Interviewer: The starting design is a nanobody against an LCCL domain-containing protein from Rotaria.

Target sequence: MIKYSFLATTSAVAAPSNMVGYRGNIGQSYIFLVTGSVSGAIWGTNIYTDDSNLGAAAVHAGVIQNNQAGLITVTMLAAQSSYTSTTRYGITSFSYGFWWGSYSITSATG

Starting nanobody: QVQLQESGGGLVQAGGSLRLSCAASGSTSSIISMGWYRQAPGKQREFVAISRDDEIYEAGSVKGRFTISRDNAKNTVYLQMNSLEPEDTAVYYCNVDKYFYTYWGQGTQVTVSA

This is the structural model for those sequences.
């Protein structure tokens, strides 16, 4: 099967501020052009609530640097029962209990 | 679809205070969070404060000086800004998250003179 919409990602899409609009698309991956930030609200470590700021989560996950524009792959994940606070790369995430949707981030150059 | 109307910006001297308001109208059911971001010239938009699921989260740079509050009956979020510094000068944007959508206001200018 040819996934035209996935392959059309040879052109990056400007990133949304968070992934709430993709909630429920568990297992789906999206490629965005993102500028890294240390100034967004995020909950979790490696797996983030889907309303976590995407540019800040990308820095916290170690995928891009602060103020770096770069391509990232975001994978939607199921609700998690908890999210752990950590400090990485100049940004501290918040902890939380149950949240309806989540995502993880990897480099788009894989 | 949600419309956001911000107010309360202006010019203030350092050490002063301002109160920002943002009223949400339209399809306001299922609003998850309401909050504030800001953007100074030449800088990235940065998180200021958010009211989310009955909890309040504040950026470290404004903690103790800014207070966010929310009136759910009016679908309105407020930002009380005290002890303002020239580095707080920015356009302040209201942000609202619903289940599938994120909305931004047009912004209100806050200018803090030395």

How does it sit on the target?

Designer: Every structure and effect on binding here is a computed estimate, not a measurement. Numbering runs sequentially along each chain, without an antibody scheme.

The site is mostly loops. In the binder's CDR2, I50, R52 and Y57 gather around target W43, R52 forms a salt bridge with target D51, and D53 meets target Y96. CDR1's I32 rests on target W99, while CDR3 reaches target N18 and R23. Framework residues Q44 and F47 add hydrogen bonds.

Interviewer: What does the first round, D53M in CDR2, do?

Designer: The modelled interaction gets much stronger, and this becomes the baseline. Aspartate lay against target Y96 and hydrogen-bonded to it. Methionine instead lies against target W99 and W100, and binder I32 now reaches W100 too. A flexible, nonpolar chain probably suits those tryptophan rings better than a carboxylate does.

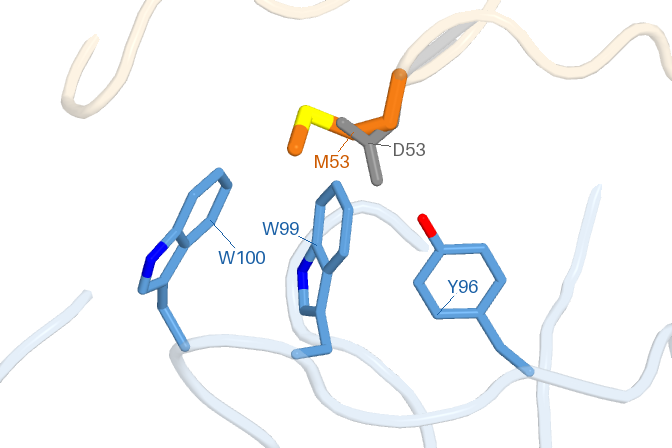
D53M beside target Y96, W99 and W100, with the old side chain gray, the new one orange and target residues blue. Only one of the repeated predictions is pictured each time, with dashes for its possible hydrogen bonds; a bond that most other predictions lack is treated as absent in the text.

Interviewer: What about R52H with M53D?

Designer: A large predicted loss, with no reliable placement of the binder. Arginine supplied the salt bridge to target D51, a hydrogen bond to T49 and packing against W43 and W99. Histidine is shorter and mostly neutral, so it probably cannot substitute. The pair also removes the helpful methionine.

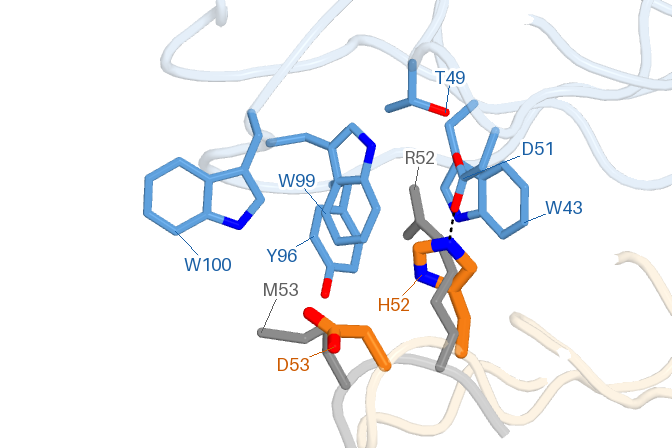
R52H and M53D among target W43, T49, D51, W99 and W100.

Interviewer: And R52S with Y57L, both in CDR2?

Designer: The modelled interaction is much weaker, and the pose is uncertain. Serine lacks arginine's reach and charge, while leucine lacks the ring that lay against target W43 and F94. Either mutation could be responsible.

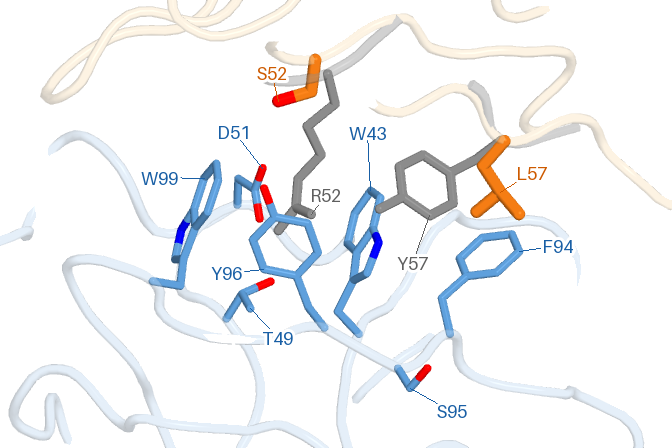
R52S and Y57L overlaid on the baseline pose, near target W43, D51 and F94.

Interviewer: How does Y57W fare alone?

Designer: It brings a large predicted loss. Tryptophan keeps tyrosine's contacts with target W43 and F94 and adds Y96, which also gains a hydrogen bond from binder E55. Meanwhile, binder I32 loses target W99. The bulkier ring may shift the fit, but the contacts don't explain so large a drop.

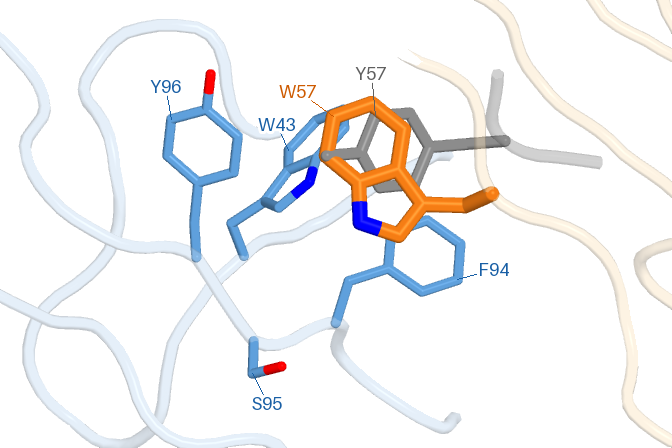
Y57W with target W43, F94, S95 and Y96.

Interviewer: What happens with I32R in CDR1?

Designer: The modelled interaction gets much weaker. Arginine touches target W99 and W100 just as isoleucine did, and binder R52 picks up target Y96. Nothing in those contacts accounts for the result.

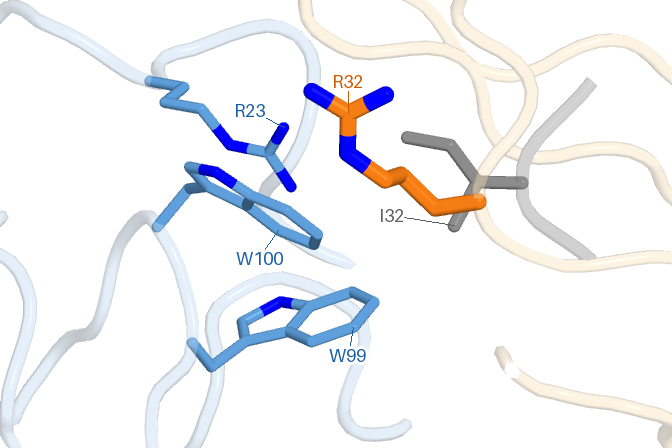
I32R near target R23, W99 and W100.

Interviewer: What does R52M do?

Designer: It gives a large predicted loss and leaves no dependable pose. Methionine is long and could lie along tryptophan rings, but it cannot form a salt bridge with target D51. That suggests nonpolar packing alone is insufficient here.

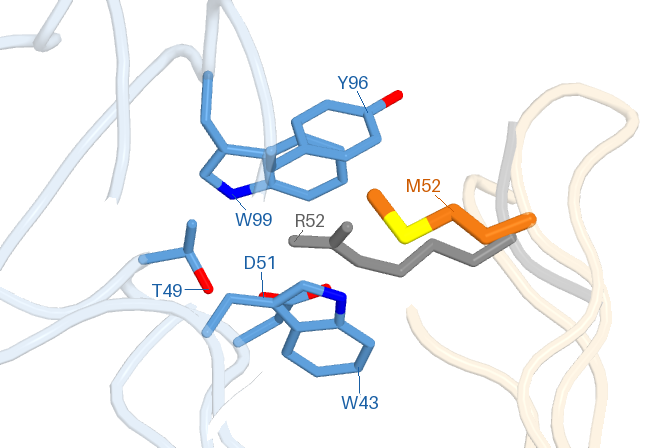
R52M placed on the baseline pose, among target W43, T49, D51 and W99.

Interviewer: And R52Q?

Designer: Again the modelled interaction is much weaker, with the binder's position unresolved. Glutamine can donate hydrogen bonds but is neutral and shorter than arginine, so polarity alone seems insufficient too. The baseline still carries only D53M.

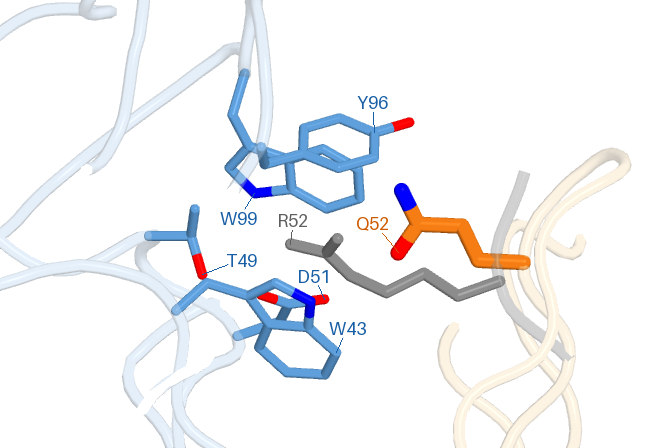
R52Q superimposed on the baseline pose, with target W43, T49, D51 and W99.

Interviewer: What comes of R52K with E58Y, also in CDR2?

Designer: A predicted gain, and both mutations enter the baseline. Lysine keeps the salt bridge to target D51 and the packing against W43 and W99. It gives up the hydrogen bond to target T49 but reaches Y96, as binder E55 now does. Position 58 only grazes target F94 before and after.

Neither mutation can take sole credit. Still, the result suggests that a positive charge on a long chain matters more at 52 than that hydrogen bond.

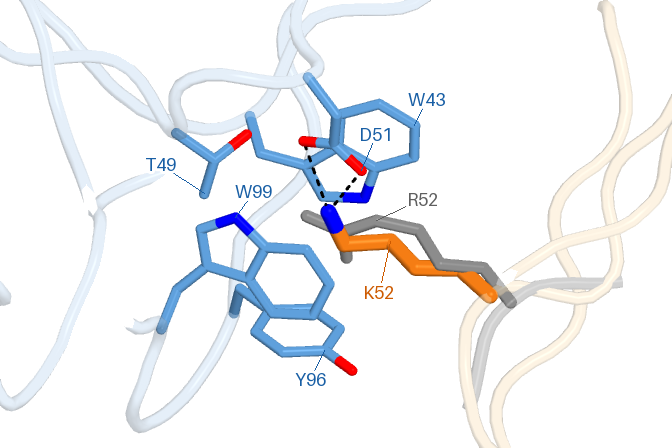
R52K among target W43, T49, D51, Y96 and W99.

Interviewer: How about Y101M in CDR3?

Designer: Predicted binding is essentially unchanged, so tyrosine stays. Both side chains merely brush target V20, which probably leaves little to gain or lose by the swap.

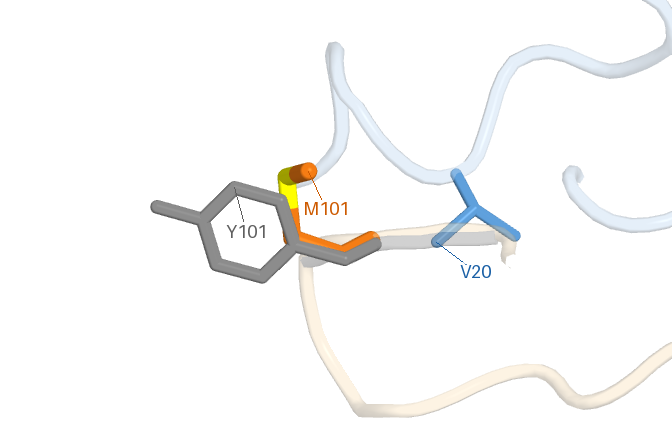
Y101M beside target V20.

Interviewer: What does I32K do?

Designer: The modelled interaction holds about level, and the baseline keeps isoleucine. Lysine retains the contact with target W100 but loses W99. Since lysine is tolerated, positive charge alone is a poor explanation for the I32R result, although that mutation was made on an earlier baseline.

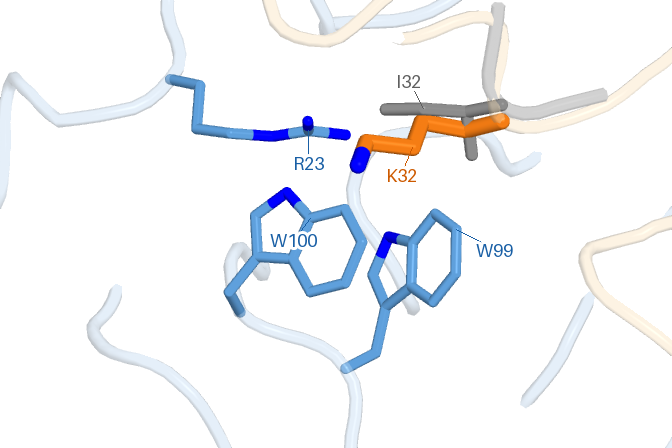
I32K with target R23, W99 and W100.

Interviewer: And K52I with E55L in CDR2?

Designer: That round is a large predicted loss, without a trustworthy pose. Isoleucine removes the charge that paired with target D51, and leucine replaces the glutamate lying against target Y96. The earlier single mutations make position 52 the likelier cause, though this pair doesn't isolate it.

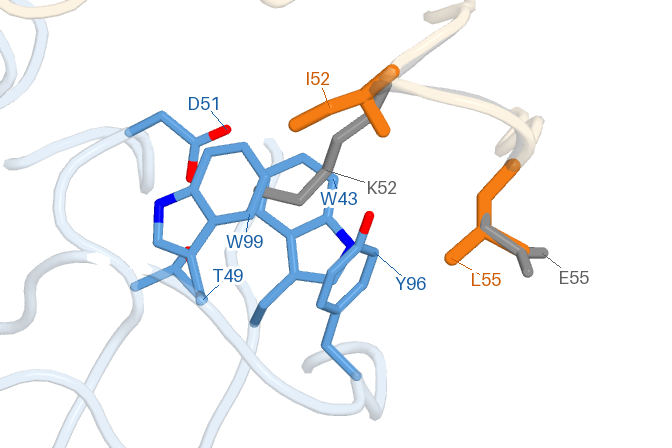
K52I and E55L overlaid on the baseline pose, near target W43, D51 and Y96.

Interviewer: What about Y57F together with D97I in CDR3?

Designer: The modelled interaction gets stronger, and both are carried forward. Phenylalanine keeps the contacts that tyrosine has in the baseline, with target W43, F94 and Y96, so the hydroxyl looks dispensable. Binder D97 held a negative charge close to target D51. Isoleucine only skims target N18, V20 and D51, but plausibly relieves that repulsion.

Binder K52 also gains a backbone hydrogen bond with target Y96, while binder Y99 loses its packing against target R23 and W100. The two mutations' contributions can't be separated.

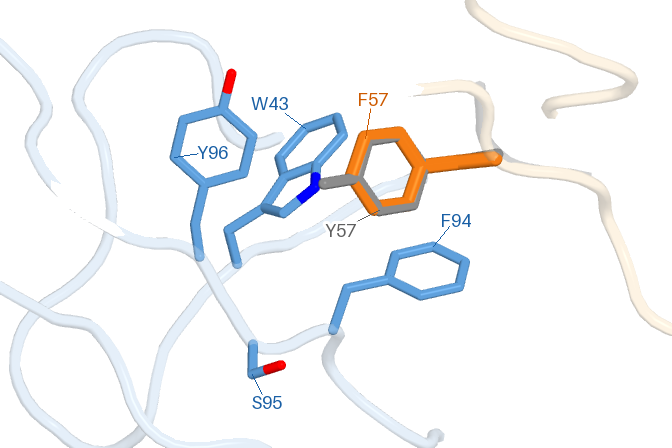
Y57F beside target W43, F94, S95 and Y96.

Interviewer: How does K52H with F57G turn out?

Designer: The predicted loss is large, and the binder has no well-defined placement. Histidine probably cannot maintain lysine's salt bridge to target D51, and glycine removes the whole ring that met target W43, F94 and Y96. Both may contribute.

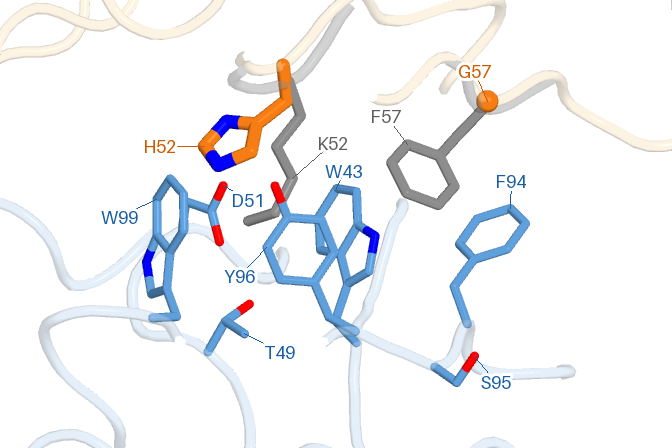
K52H and F57G placed on the baseline pose, with target W43, D51, F94 and Y96.

Interviewer: And I32E with I97L?

Designer: There is no appreciable predicted change, so neither is kept. Glutamate forms a salt bridge with target R23 and still touches W99, but lets go of W100. Leucine sits more fully against target V20 and D51 than isoleucine did, and reaches W99. Gains and costs may cancel, since an added salt bridge must also pay for taking charged groups out of water.

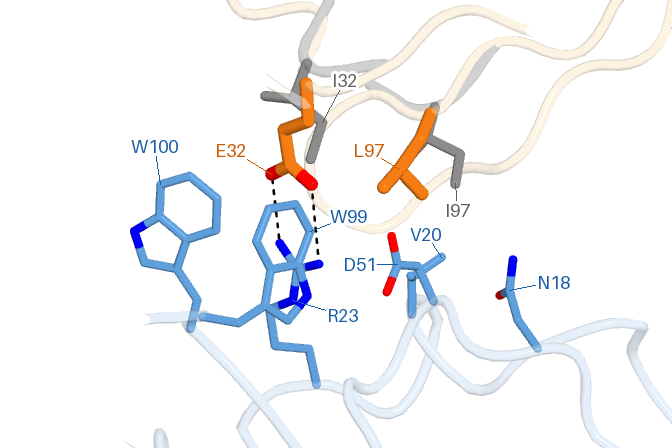
I97L and I32E among target V20, R23, D51, W99 and W100.

Interviewer: What follows from E55L with F57I?

Designer: The modelled interaction gets weaker, and the baseline stands. Leucine touches target Y96 as glutamate did. Isoleucine at 57 keeps target W43 and F94 but loses Y96, while binder I97 settles against target D51. A branched chain may cover this aromatic patch less well than a flat ring, though E55L could share the blame.

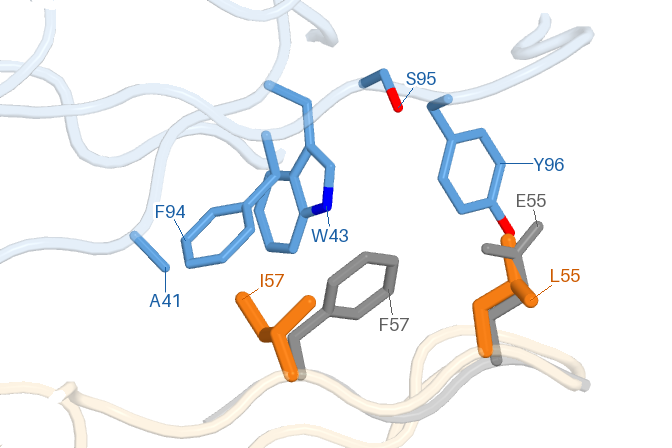
F57I and E55L near target A41, W43, F94 and Y96.

Interviewer: What about I32K with E55M?

Designer: Predicted binding stays about the same, and the pair is not adopted. Lysine again keeps target W100 and loses W99, while methionine takes over glutamate's contact with target Y96. Binder I97 now rests on target V20, and binder Y99 regains target R23 and W100, with no net benefit. Position 55 doesn't seem to require a negative charge.

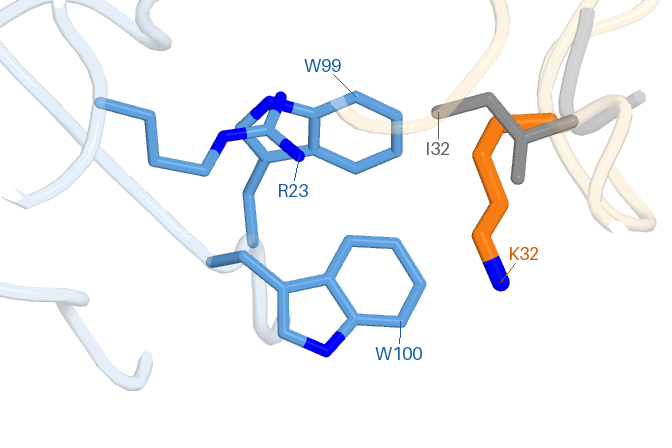
I32K alongside target R23, W99 and W100.

Interviewer: And I97T with Y99W, both in CDR3?

Designer: The modelled interaction is about as strong as before, so the baseline is unchanged. Threonine sits against target V20, which isoleucine only brushed. Binder Y99 made glancing contact with target V20 and R23, whereas the new tryptophan lies against target R23 and W100 and makes a backbone hydrogen bond with R23. Those extra contacts bring no evident advantage. Threonine's tolerance fits the idea that being uncharged matters more at 97 than a particular shape.

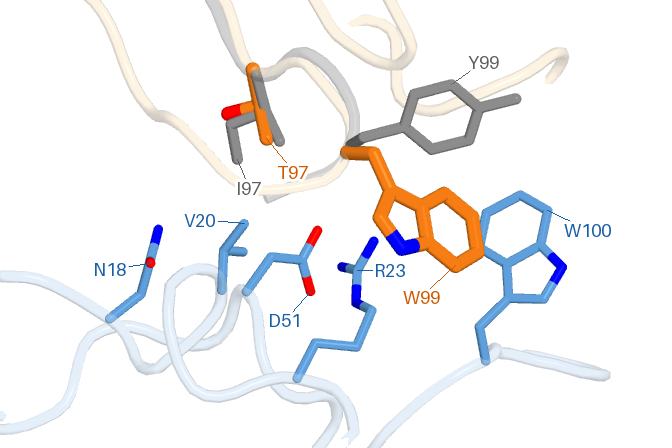
Binder Y99W and I97T with target N18, V20, R23, D51 and W100.

Interviewer: Which design comes out best overall?

Designer: The one carrying R52K, D53M, Y57F, E58Y and D97I. It shows a large predicted gain over the start, and its interface is modelled with confidence.

Final nanobody: QVQLQESGGGLVQAGGSLRLSCAASGSTSSIISMGWYRQAPGKQREFVAISKMDEIFYAGSVKGRFTISRDNAKNTVYLQMNSLEPEDTAVYYCNVIKYFYTYWGQGTQVTVSA

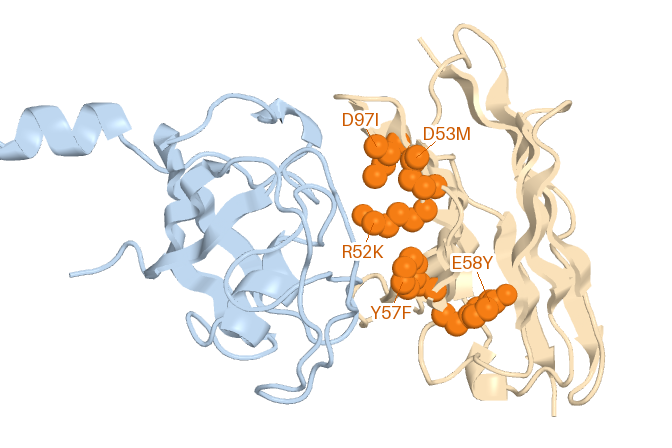
The whole final complex, with the target pale blue, the binder pale orange and side chains that differ from the start as orange spheres.

Interviewer: So what does this target want from a binder?

Designer: The predictions favor a CDR2 that covers the target's aromatic residues while pairing a positive charge with its D51. That means lysine or arginine at binder position 52, since every variant with anything else there lacks a reliable pose. They favor methionine over aspartate at 53, against target W99 and W100, and phenylalanine or tyrosine at 57, against target W43, F94 and Y96. An uncharged residue at 97 looks preferable, although that evidence, like the case for tyrosine at 58, comes from paired mutations.

Around this core, binder I50 meets target W43, and binder F100 and T102 meet target R23 and N18. Framework Q44 hydrogen-bonds to target G36 and N67, and framework E46 and F47 lie along the target loop around S39. None of these binder positions is varied, so their preferences remain unknown.

The predictions argue against a neutral residue at 52, tryptophan at 57 and arginine at 32, and more tentatively against removing the ring at 57 or placing an acid at 97. Extra contacts from binder positions 97 and 99 bring no predicted gain in the combinations tried.